The target was a VOC domain-containing protein from the Terrabacteria group, possibly a single domain of it. Its site combined strands rich in aromatic and aliphatic side chains with several loops.

Target sequence: MSVMTVPAINSVAWFEFGTNQPEKVKEFYGELFDWKYVLNTNTPGVTYHSVMTPGAQQPAGGVWDSEGGFPDYAVFYVVVQDVAATVARAERLGAEVLMAPVSDSAGFTFARLRDTAGNHFGVFSAPAR

The starting binder was an antibody Fv: VH: QVQLVQSGAEVKKPGASVKVSCKASGYTFTDYLINWVRQAPGQGLEWMGWINIKSGKTDYAQKVQGRVTMTADTSTSTAYMDLRSLRSDDTAVYYCARVDMRDLSKPFDVWGQGTTVTVSS VL: DIVMTQTPLSLSVTPGQPASISCKSSQSITFPPPHNMIYWYLQKPGQPPQLLIYEVSNRFSGVPDRFSGSGSGTDFTLKISRVEAEDVGIYYCMQLHGVRYTFGQGTKVEIK

The predicted pose of the binder on its target:
Amino acid sequence: MSVMTVPAINSVAWFEFGTNQPEKVKEFYGELFDWKYVLNTNTPGVTYHSVMTPGAQQPAGGVWDSEGGFPDYAVFYVVVQDVAATVARAERLGAEVLMAPVSDSAGFTFARLRDTAGNHFGVFSAPAR
Amino acid sequence: QVQLVQSGAEVKKPGASVKVSCKASGYTFTDYLINWVRQAPGQGLEWMGWINIKSGKTDYAQKVQGRVTMTADTSTSTAYMDLRSLRSDDTAVYYCARVDMRDLSKPFDVWGQGTTVTVSS
Amino acid sequence: DIVMTQTPLSLSVTPGQPASISCKSSQSITFPPPHNMIYWYLQKPGQPPQLLIYEVSNRFSGVPDRFSGSGSGTDFTLKISRVEAEDVGIYYCMQLHGVRYTFGQGTKVEIK
């Protein structure tokens, strides 16, 4: 299987829980849906588990242990071609920018928004080749 | 009006302890973290840690781990920072600052006035 | 531990001219994100710090539009398009990494 099985542009491609009770979250969804968890070591000093859903060849989402330092949330991310352009268009449609576009050293770009009904979600783009 | 008002200046000898208070008013105290940040004379800002007022959970900077305790009293809307085994390099202005647990996008939007702690023999 | 490195440490600016302050983090932002964010504060003489820019590029309430933030990865910048006398003080970048906060060393801005 190739890492080139990239989700289609404009599809939901990641989800994330932020929680101060990560063991409860992992237990609940593990029992309910048979999800499995792998500790993510890419970000030292942060406790983050990737979520492996049944049959998946790559992680589908993550669980972040906020340790009481951040409000609880559950959000989805849509993969897009251009995050900055998507955010600009979302604002014209009436969305609120919660986290402006920011890029990591590997070239991923992501942002977080509130839709016109008040729901929190994210967008990201993969690195250009 | 939203305020954080800190206790007055302290002069201590090496090996002593200091307890600085930070009294909150004008907002719902239990909806926030209180962070402590210090600034040695002529130096920059150094984060020391936070306390989650509602849960009592804390997180401390590695440099002060084992010497600091952060507490709060919700009945008086007051947070405390207790620093033990003081050294001369603990001489600093100590600030408290808040973080809204409902919206972490704007940390340290309100600061206390600062408390000078001088550690000298 | 995260280290935030600011350059320059001191800046002397003619009124009305631009200024630029750089901030470099020892820990890059990664995807999927643990909440890594960059903030800028101004400490005017004799005052506590005050928030200027939140989440890389958003101006806090009451901050003039001559202030702007930008950056990605490990490299972030605060720009002042036209420096005024009231802008004097020490500017700090700060990173929230996970649930921990780290300040840069500060950049002193003076009017010449």
């Amino acid at each position: 299987m190739s890492v080139m099985t990239v989700p289609a542009i404009n599809s939901v491609a990641w989800f994330e829980f932020g929680t101060n009770q990560p063991e409860k979250v992992k237990e609940f969804y593990g029992e309910l849906f048979d999800w499995k968890y792998v500790l993510n070591t890419n970000t030292p000093g942060v406790t983050y588990h990737s979520v492996m859903t049944p049959g998946a060849q790559q992680p589908a989402g993550g669980v972040w242990d906020s340790e009481g330092g951040f409000p609880d949330y559950a959000v989805f991310y849509v993969v897009v071609q251009d995050v900055a352009a998507t955010v600009a268009r979302a604002e014209r449609l009436g969305a609120e920018v919660l986290m402006a576009p920011v890029s990591d050293s590997a070239g991923f770009t992501f942002a977080r928004l509130r839709d016109t009904a008040g729901n929190h979600f994210g967008v990201f783009s993969a690195p250009a080749r | 009006q939203v305020q954080l008002v800190q206790s007055g200046a302290e002069v201590k000898k090496p090996g002593a302890s200091v307890k600085v208070s930070c009294k909150a008013s004008g907002y719902t105290f239990t909806d926030y973290l209180i962070n402590w940040v210090r600034q040695a004379p002529g130096q920059g800002l150094e984060w020391m840690g936070w306390i989650n007022i509602k849960s009592g959970k804390t997180d401390y900077a590695q440099k002060v781990q084992g010497r600091v305790t952060m507490t709060a009293d919700t009945s008086t809307s007051t947070a405390y920072m207790d620093l033990r085994s003081l050294r001369s390099d603990d001489t600093a202005v100590y600030y408290c600052a808040r973080v809204d647990m409902r919206d972490l996008s704007k940390p340290f939007d309100v600061w206390g006035q600062g408390t000078t702690v001088t550690v000298s023999s | 531990d995260i280290v935030m490195t600011q350059t320059p440490l001191s800046l002397s600016v003619t009124p009305g001219q631009p200024a630029s302050i750089s901030c470099k983090s020892s820990q890059s932002i990664t995807f999927p994100p643990p909440h890594n964010m960059i903030y800028w504060y101004l400490q005017k003489p004799g005052q506590p710090p005050q928030l200027l820019i939140y989440e890389v590029s958003n101006r806090f309430s009451g901050v003039p539009d001559r202030f702007s933030g930008s950056g990605s990865g490990t490299d972030f910048t605060l720009k002042i398009s036209r420096v005024e006398a009231e802008d004097v003080g020490i500017y700090y970048c700060m990173q929230l990494h996970g649930v921990r906060y780290t300040f840069g060393q500060g950049t002193k801005v003076e009017i010449k």

Numbering runs sequentially along each chain, and binder residues are labelled heavy-chain or light-chain, while their unlabelled partners belong to the target. All structures were predicted, and all outcomes computed at the interface rather than measured.

## Variant 1

Light-chain I29N/P32G/P33V altered CDR-L1, where the isoleucine had touched target V102, D104 and F110, the first proline W14 and Y48, and the second F110. The modelled interface improved, and this variant became the baseline for further edits. In a shifted pose, the asparagine kept only V102, the glycine backbone hydrogen-bonded to Y73, and the valine met V46 and W64. Removing two prolines may have let the loop resettle, though no edit was isolated.

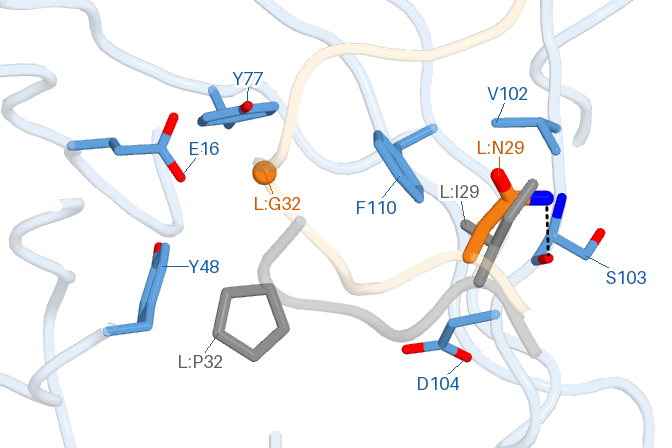
Light-chain I29N/P32G near target V102, D104 and F110, with old side chains gray, new ones orange and target residues blue. Dashes in these pictures mark polar contacts in a single prediction; the text goes by what most predictions agree on, which may be fewer bonds.

## Variant 2

Light-chain F31L/P34Y/H35I replaced a phenylalanine lying against W14, Y77, F110 and F124, a proline against W64, F70 and M99, and a histidine that touched M99, V102 and F110 and hydrogen-bonded to the A100 backbone. The predicted effect was strongly negative. No reliable pose emerged, so lost aromatic packing was only a possible cause.

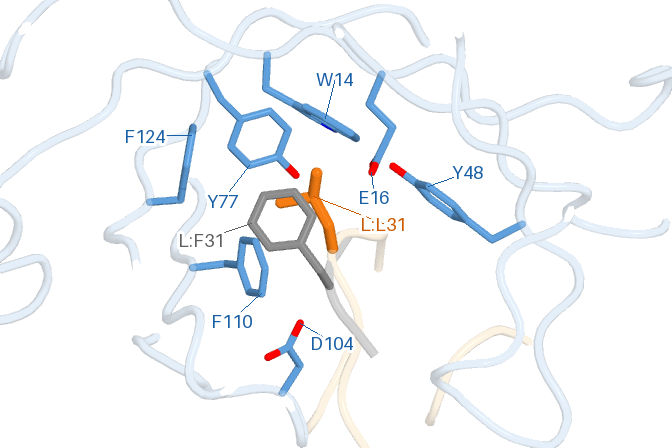
Light-chain F31L with target W14, Y77, F110 and F124.

## Variant 3

Heavy-chain W50Q/L104F accompanied light-chain N36D. The tryptophan had covered G68 and G69, the leucine had touched F70 and P71, and the asparagine had hydrogen-bonded to the A100 backbone. The modelled interface deteriorated sharply. The binder could not be placed with confidence, leaving no contacts to explain why.

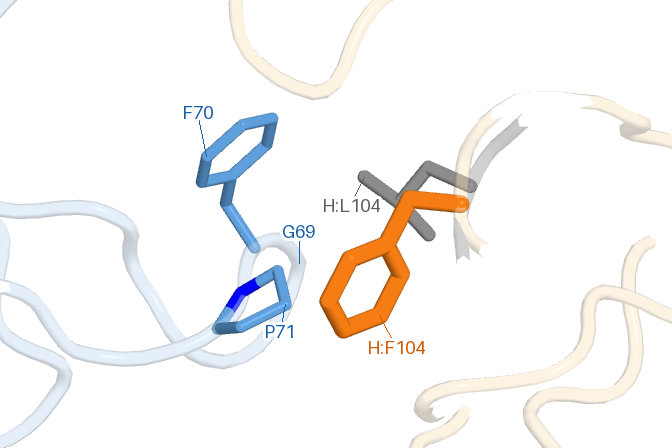
Heavy-chain L104F, laid onto the baseline pose, beside target G69, F70 and P71.

## Variant 4

Heavy-chain D103T, at a position without a steady partner, joined light-chain G32P/P34V/H35F. The glycine had bonded to Y73, the proline had touched W64, F70 and M99, and the histidine M99, A100, V102 and F110. The predicted effect was positive, and all four edits were kept.

The pose moved, bringing the restored proline against N40, T43 and Y48, the valine against V46, and the phenylalanine against F70, L98, M99 and R112. The threonine only grazed P71. A more hydrophobic loop plausibly suited this surface, but credit belonged to the group.

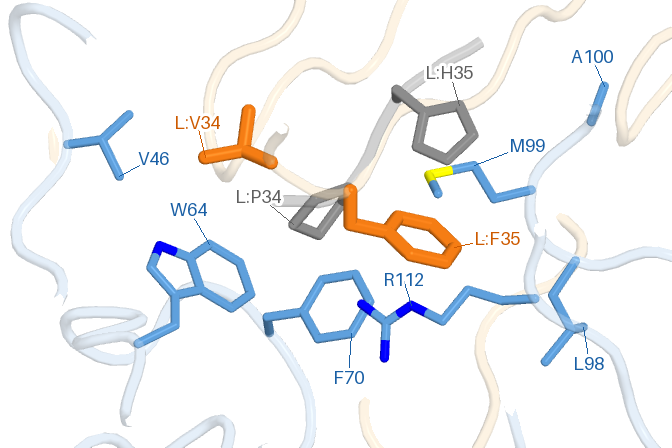
Light-chain P34V/H35F with target V46, F70, L98 and R112.

## Variant 5

Heavy-chain P107E replaced a CDR-H3 proline that had no lasting target contact. The modelled interface improved, giving a new baseline. The glutamate also lacked a steady partner, but neighbouring heavy-chain K106 gained packing against F70 and a hydrogen bond to the G69 backbone, suggesting an indirect effect through loop shape.

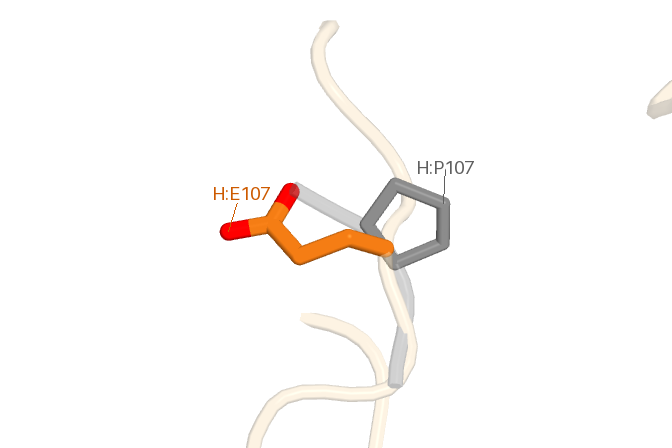
Heavy-chain P107E, with no target residue near enough to draw.

## Variant 6

In heavy-chain L33Q/T103V/L104F, the first leucine had brushed G68 and G69, the threonine had brushed P71, and the second leucine had rested on F70, P71 and H120. A large negative effect was predicted. The phenylalanine added Y73 and L98, but the pose shifted and CDR-L1 lost hydrogen bonds to T43 and S105. Extra bulk may have displaced the binder.

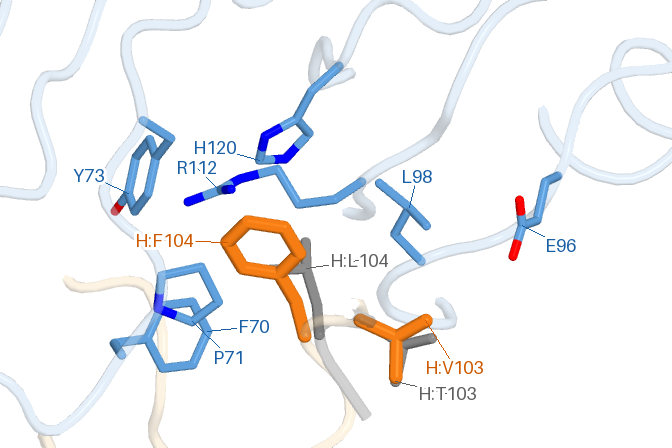
Heavy-chain T103V/L104F near target F70, P71 and H120, with the baseline laid onto the new pose.

## Variant 7

Heavy-chain L33Y came with light-chain F31W/F35L/L96F. The heavy-chain leucine had skimmed G68 and G69, and the light-chain leucine F70. The first phenylalanine had contacted W14, T43 and Y48, the second F70 and R112. The modelled interface deteriorated greatly. The tyrosine hydrogen-bonded to the G68 and F70 backbones, while the tryptophan met M1 and W14. However, heavy-chain M101 lost G69, F70 and P71, perhaps outweighing the gains.

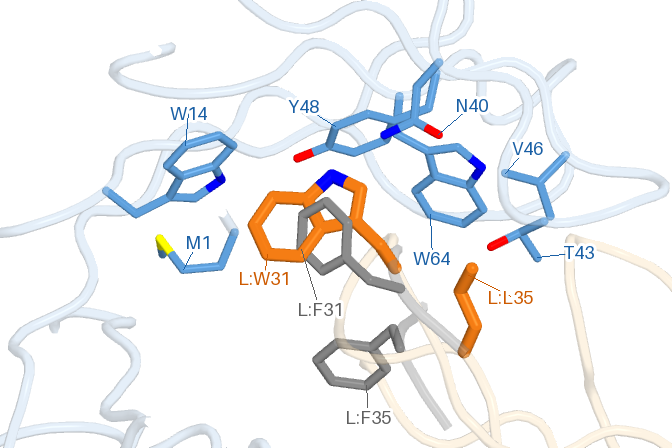
Light-chain F31W/F35L with target M1, W14, V46 and W64.

## Variant 8

Light-chain V33W/F35R/M37V/V99L changed residues that had touched, respectively, D104 and F110; F70 and R112; L98; and W64, S66 and G69. The predicted effect was heavily negative, with no dependable pose. Crowding by tryptophan or repulsion between the new arginine and target R112 was conceivable but unconfirmed.

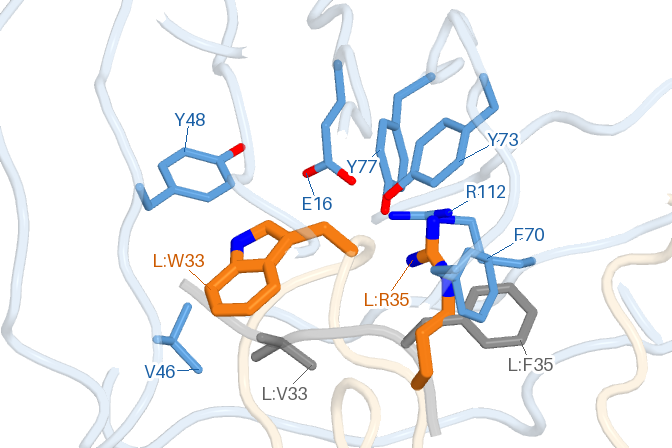
Light-chain V33W/F35R, laid onto the baseline pose, near target F70, Y73 and R112.

## Variant 9

Heavy-chain K106F removed the lysine that bonded to the G69 backbone and lay along F70. The modelled interface deteriorated markedly. Phenylalanine retained F70 but not the hydrogen bond, and the pose shifted. Lysine probably suited this spot because it offered both a hydrocarbon stem and a donor at its tip.

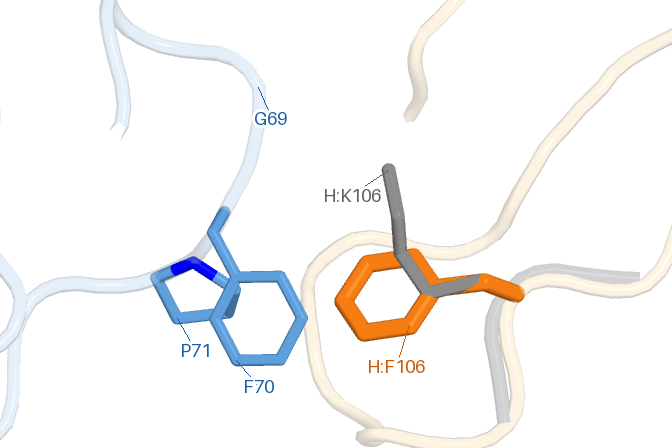
Heavy-chain K106F beside target G69, F70 and P71, with the baseline laid onto the new pose.

## Variant 10

Heavy-chain L104Y changed only the leucine against F70, P71 and H120. The predicted effect was strongly negative. Tyrosine kept those partners, added Y73, L98 and M99, and hydrogen-bonded to H120, yet CDR-L1 lost contacts with T43, V102 and S105. As with phenylalanine here, a larger ring seemed to gain locally at another loop's expense.

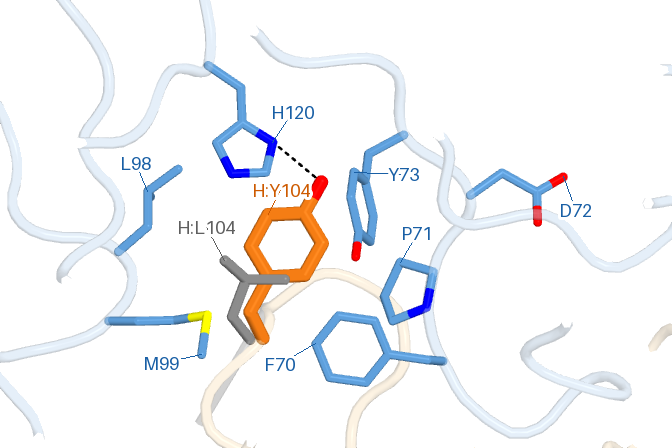
Heavy-chain L104Y near target Y73, L98 and H120, with the baseline laid onto the new pose.

## Variant 11

Heavy-chain M101S was combined with light-chain T30G/V34P/M37L. The heavy-chain methionine had spanned G69, F70 and P71. In the light chain, the threonine had bonded to T43, the valine had touched V46 and W64, and the methionine L98. The modelled interface deteriorated severely. In an altered pose the leucine reached M99 and V102, but serine, glycine and proline made only glancing contacts, suggesting that too much packing had been surrendered.

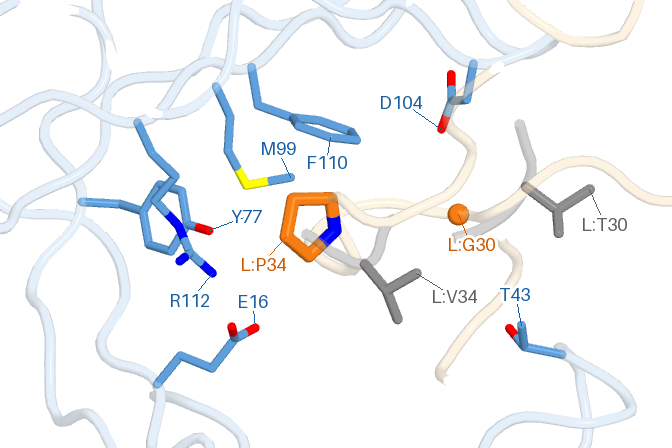
Light-chain T30G/V34P with target T43, M99, D104 and F110.

## Variant 12

Light-chain V33N replaced a valine resting against D104 and F110. The predicted effect was large and negative. Asparagine held only F110, and nearby binder residues lost backbone hydrogen bonds to T43. A polar amide was probably a poor match beside this aromatic ring, where it gained no hydrogen bond to the target.

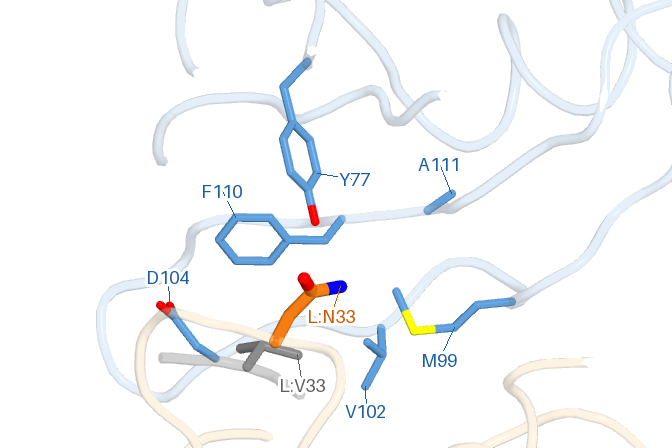
Light-chain V33N near target V102, D104 and F110.

## Variant 13

Before light-chain N29S/F35M/L96K/V99I, the asparagine had contacted V102 and S105, the phenylalanine F70 and R112, the leucine F70 faintly, and the valine W64, S66 and G69. The modelled interface deteriorated sharply. Serine made only slight contacts and methionine kept just F70. The new lysine engaged G69 and F70 while heavy-chain K106 lost both, so the two lysines may have competed.

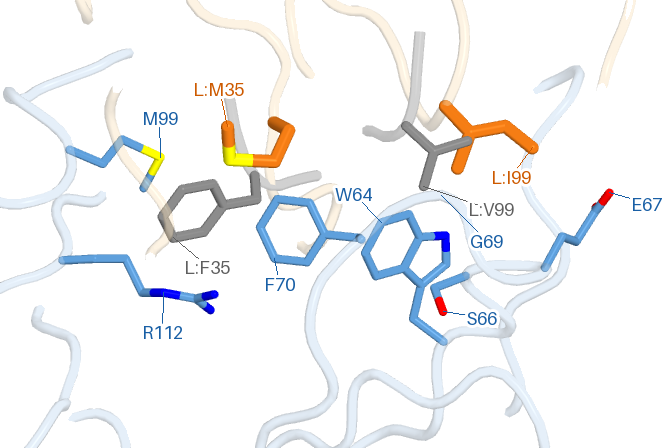
Light-chain F35M/V99I with target W64, G69, F70 and R112.

## Variant 14

Heavy-chain K106Q accompanied light-chain T30V/V34P/F35H. The lysine had engaged G69 and F70, the threonine T43, the valine V46 and W64, and the phenylalanine F70 and R112. A strongly negative effect was predicted. Glutamine preserved the lysine's contacts and histidine met W64 and F70, but the new valine and proline scarcely reached the target in the shifted pose. The light-chain edits were therefore the likelier cause.

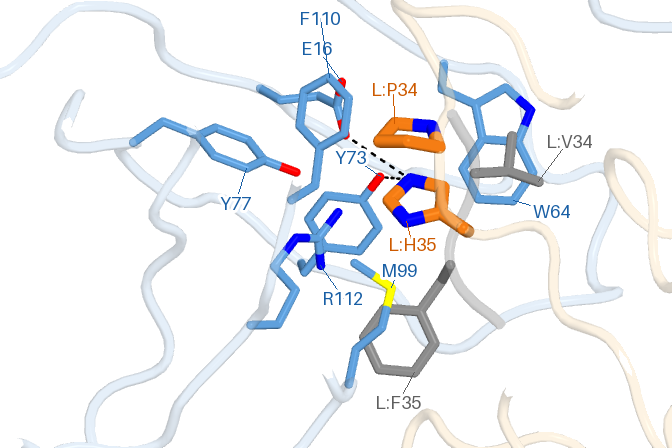
Light-chain V34P/F35H with target W64, M99 and F110.

## Variant 15

Light-chain N29I restored the original residue where asparagine had touched V102 and formed a backbone hydrogen bond with S105. The modelled interface improved, and the edit entered the baseline. Isoleucine kept V102 as the pose shifted, and light-chain F31 gained Y77 while light-chain V34 and heavy-chain L104 gained Y73. Better nonpolar packing apparently outweighed the loss of that hydrogen bond and others to T43.

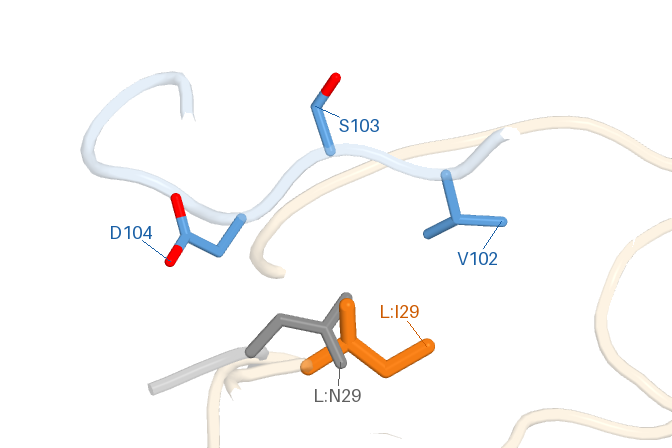
Light-chain N29I beside target V102, S103 and D104.

## Variant 16

Light-chain F35H exchanged a ring that by now lay among V46, Y48, W64 and F70. The predicted effect was negative. Histidine hydrogen-bonded to Y73 but retained only W64 of those partners, suggesting that this cluster preferred a larger, less polar ring.

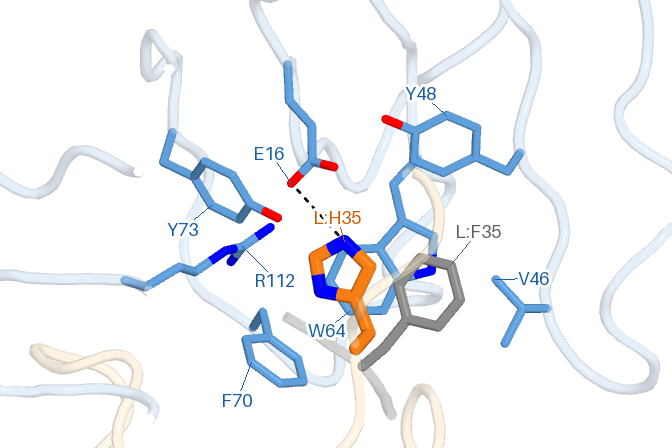
Light-chain F35H among target V46, Y48, W64, F70 and Y73.

## The resulting design

Variant 15 was the best overall, with a confidently modelled interface greatly improved over the start. Its net edits were heavy-chain D103T/P107E and light-chain P33V/P34V/H35F.

Final sequence: VH: QVQLVQSGAEVKKPGASVKVSCKASGYTFTDYLINWVRQAPGQGLEWMGWINIKSGKTDYAQKVQGRVTMTADTSTSTAYMDLRSLRSDDTAVYYCARVDMRTLSKEFDVWGQGTTVTVSS VL: DIVMTQTPLSLSVTPGQPASISCKSSQSITFPVVFNMIYWYLQKPGQPPQLLIYEVSNRFSGVPDRFSGSGSGTDFTLKISRVEAEDVGIYYCMQLHGVRYTFGQGTKVEIK

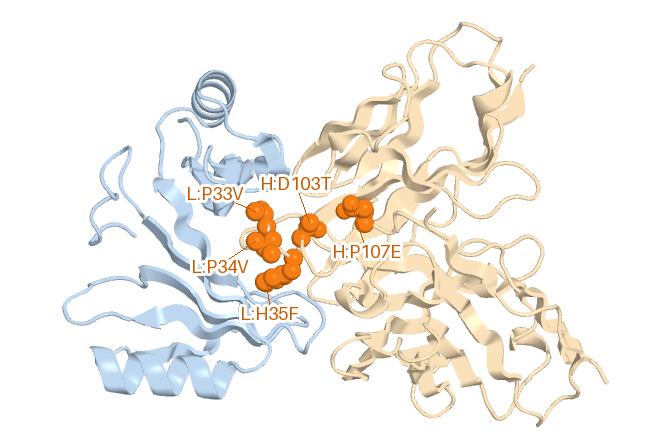
The final complex, with the target pale blue, the binder pale orange and side chains differing from the start as orange spheres.

## What the target wanted

The predictions favored a hydrophobic CDR-L1 spread across the target's strands. Light-chain I29 rested on V102, light-chain F31 on W14, Y77 and F110, light-chain V33 on M99, F110 and R112, and light-chain F35 among V46, Y48, W64 and F70. Single edits supported the nonpolar choice at light-chain positions 29, 33 and 35, whereas position 31 was changed only in groups.

Around the target loop from G68 to P71, the favored design kept packing from heavy-chain W50 and heavy-chain M101, neither tested alone. Clearer evidence supported a moderately sized aliphatic residue at heavy-chain 104, a long hydrogen-bond donor at heavy-chain 106, and glutamate over proline at heavy-chain 107. The predictions disfavored aromatic rings at heavy-chain 104 or 106, polar replacements at the light chain's packing positions, and local gains that cost contacts elsewhere.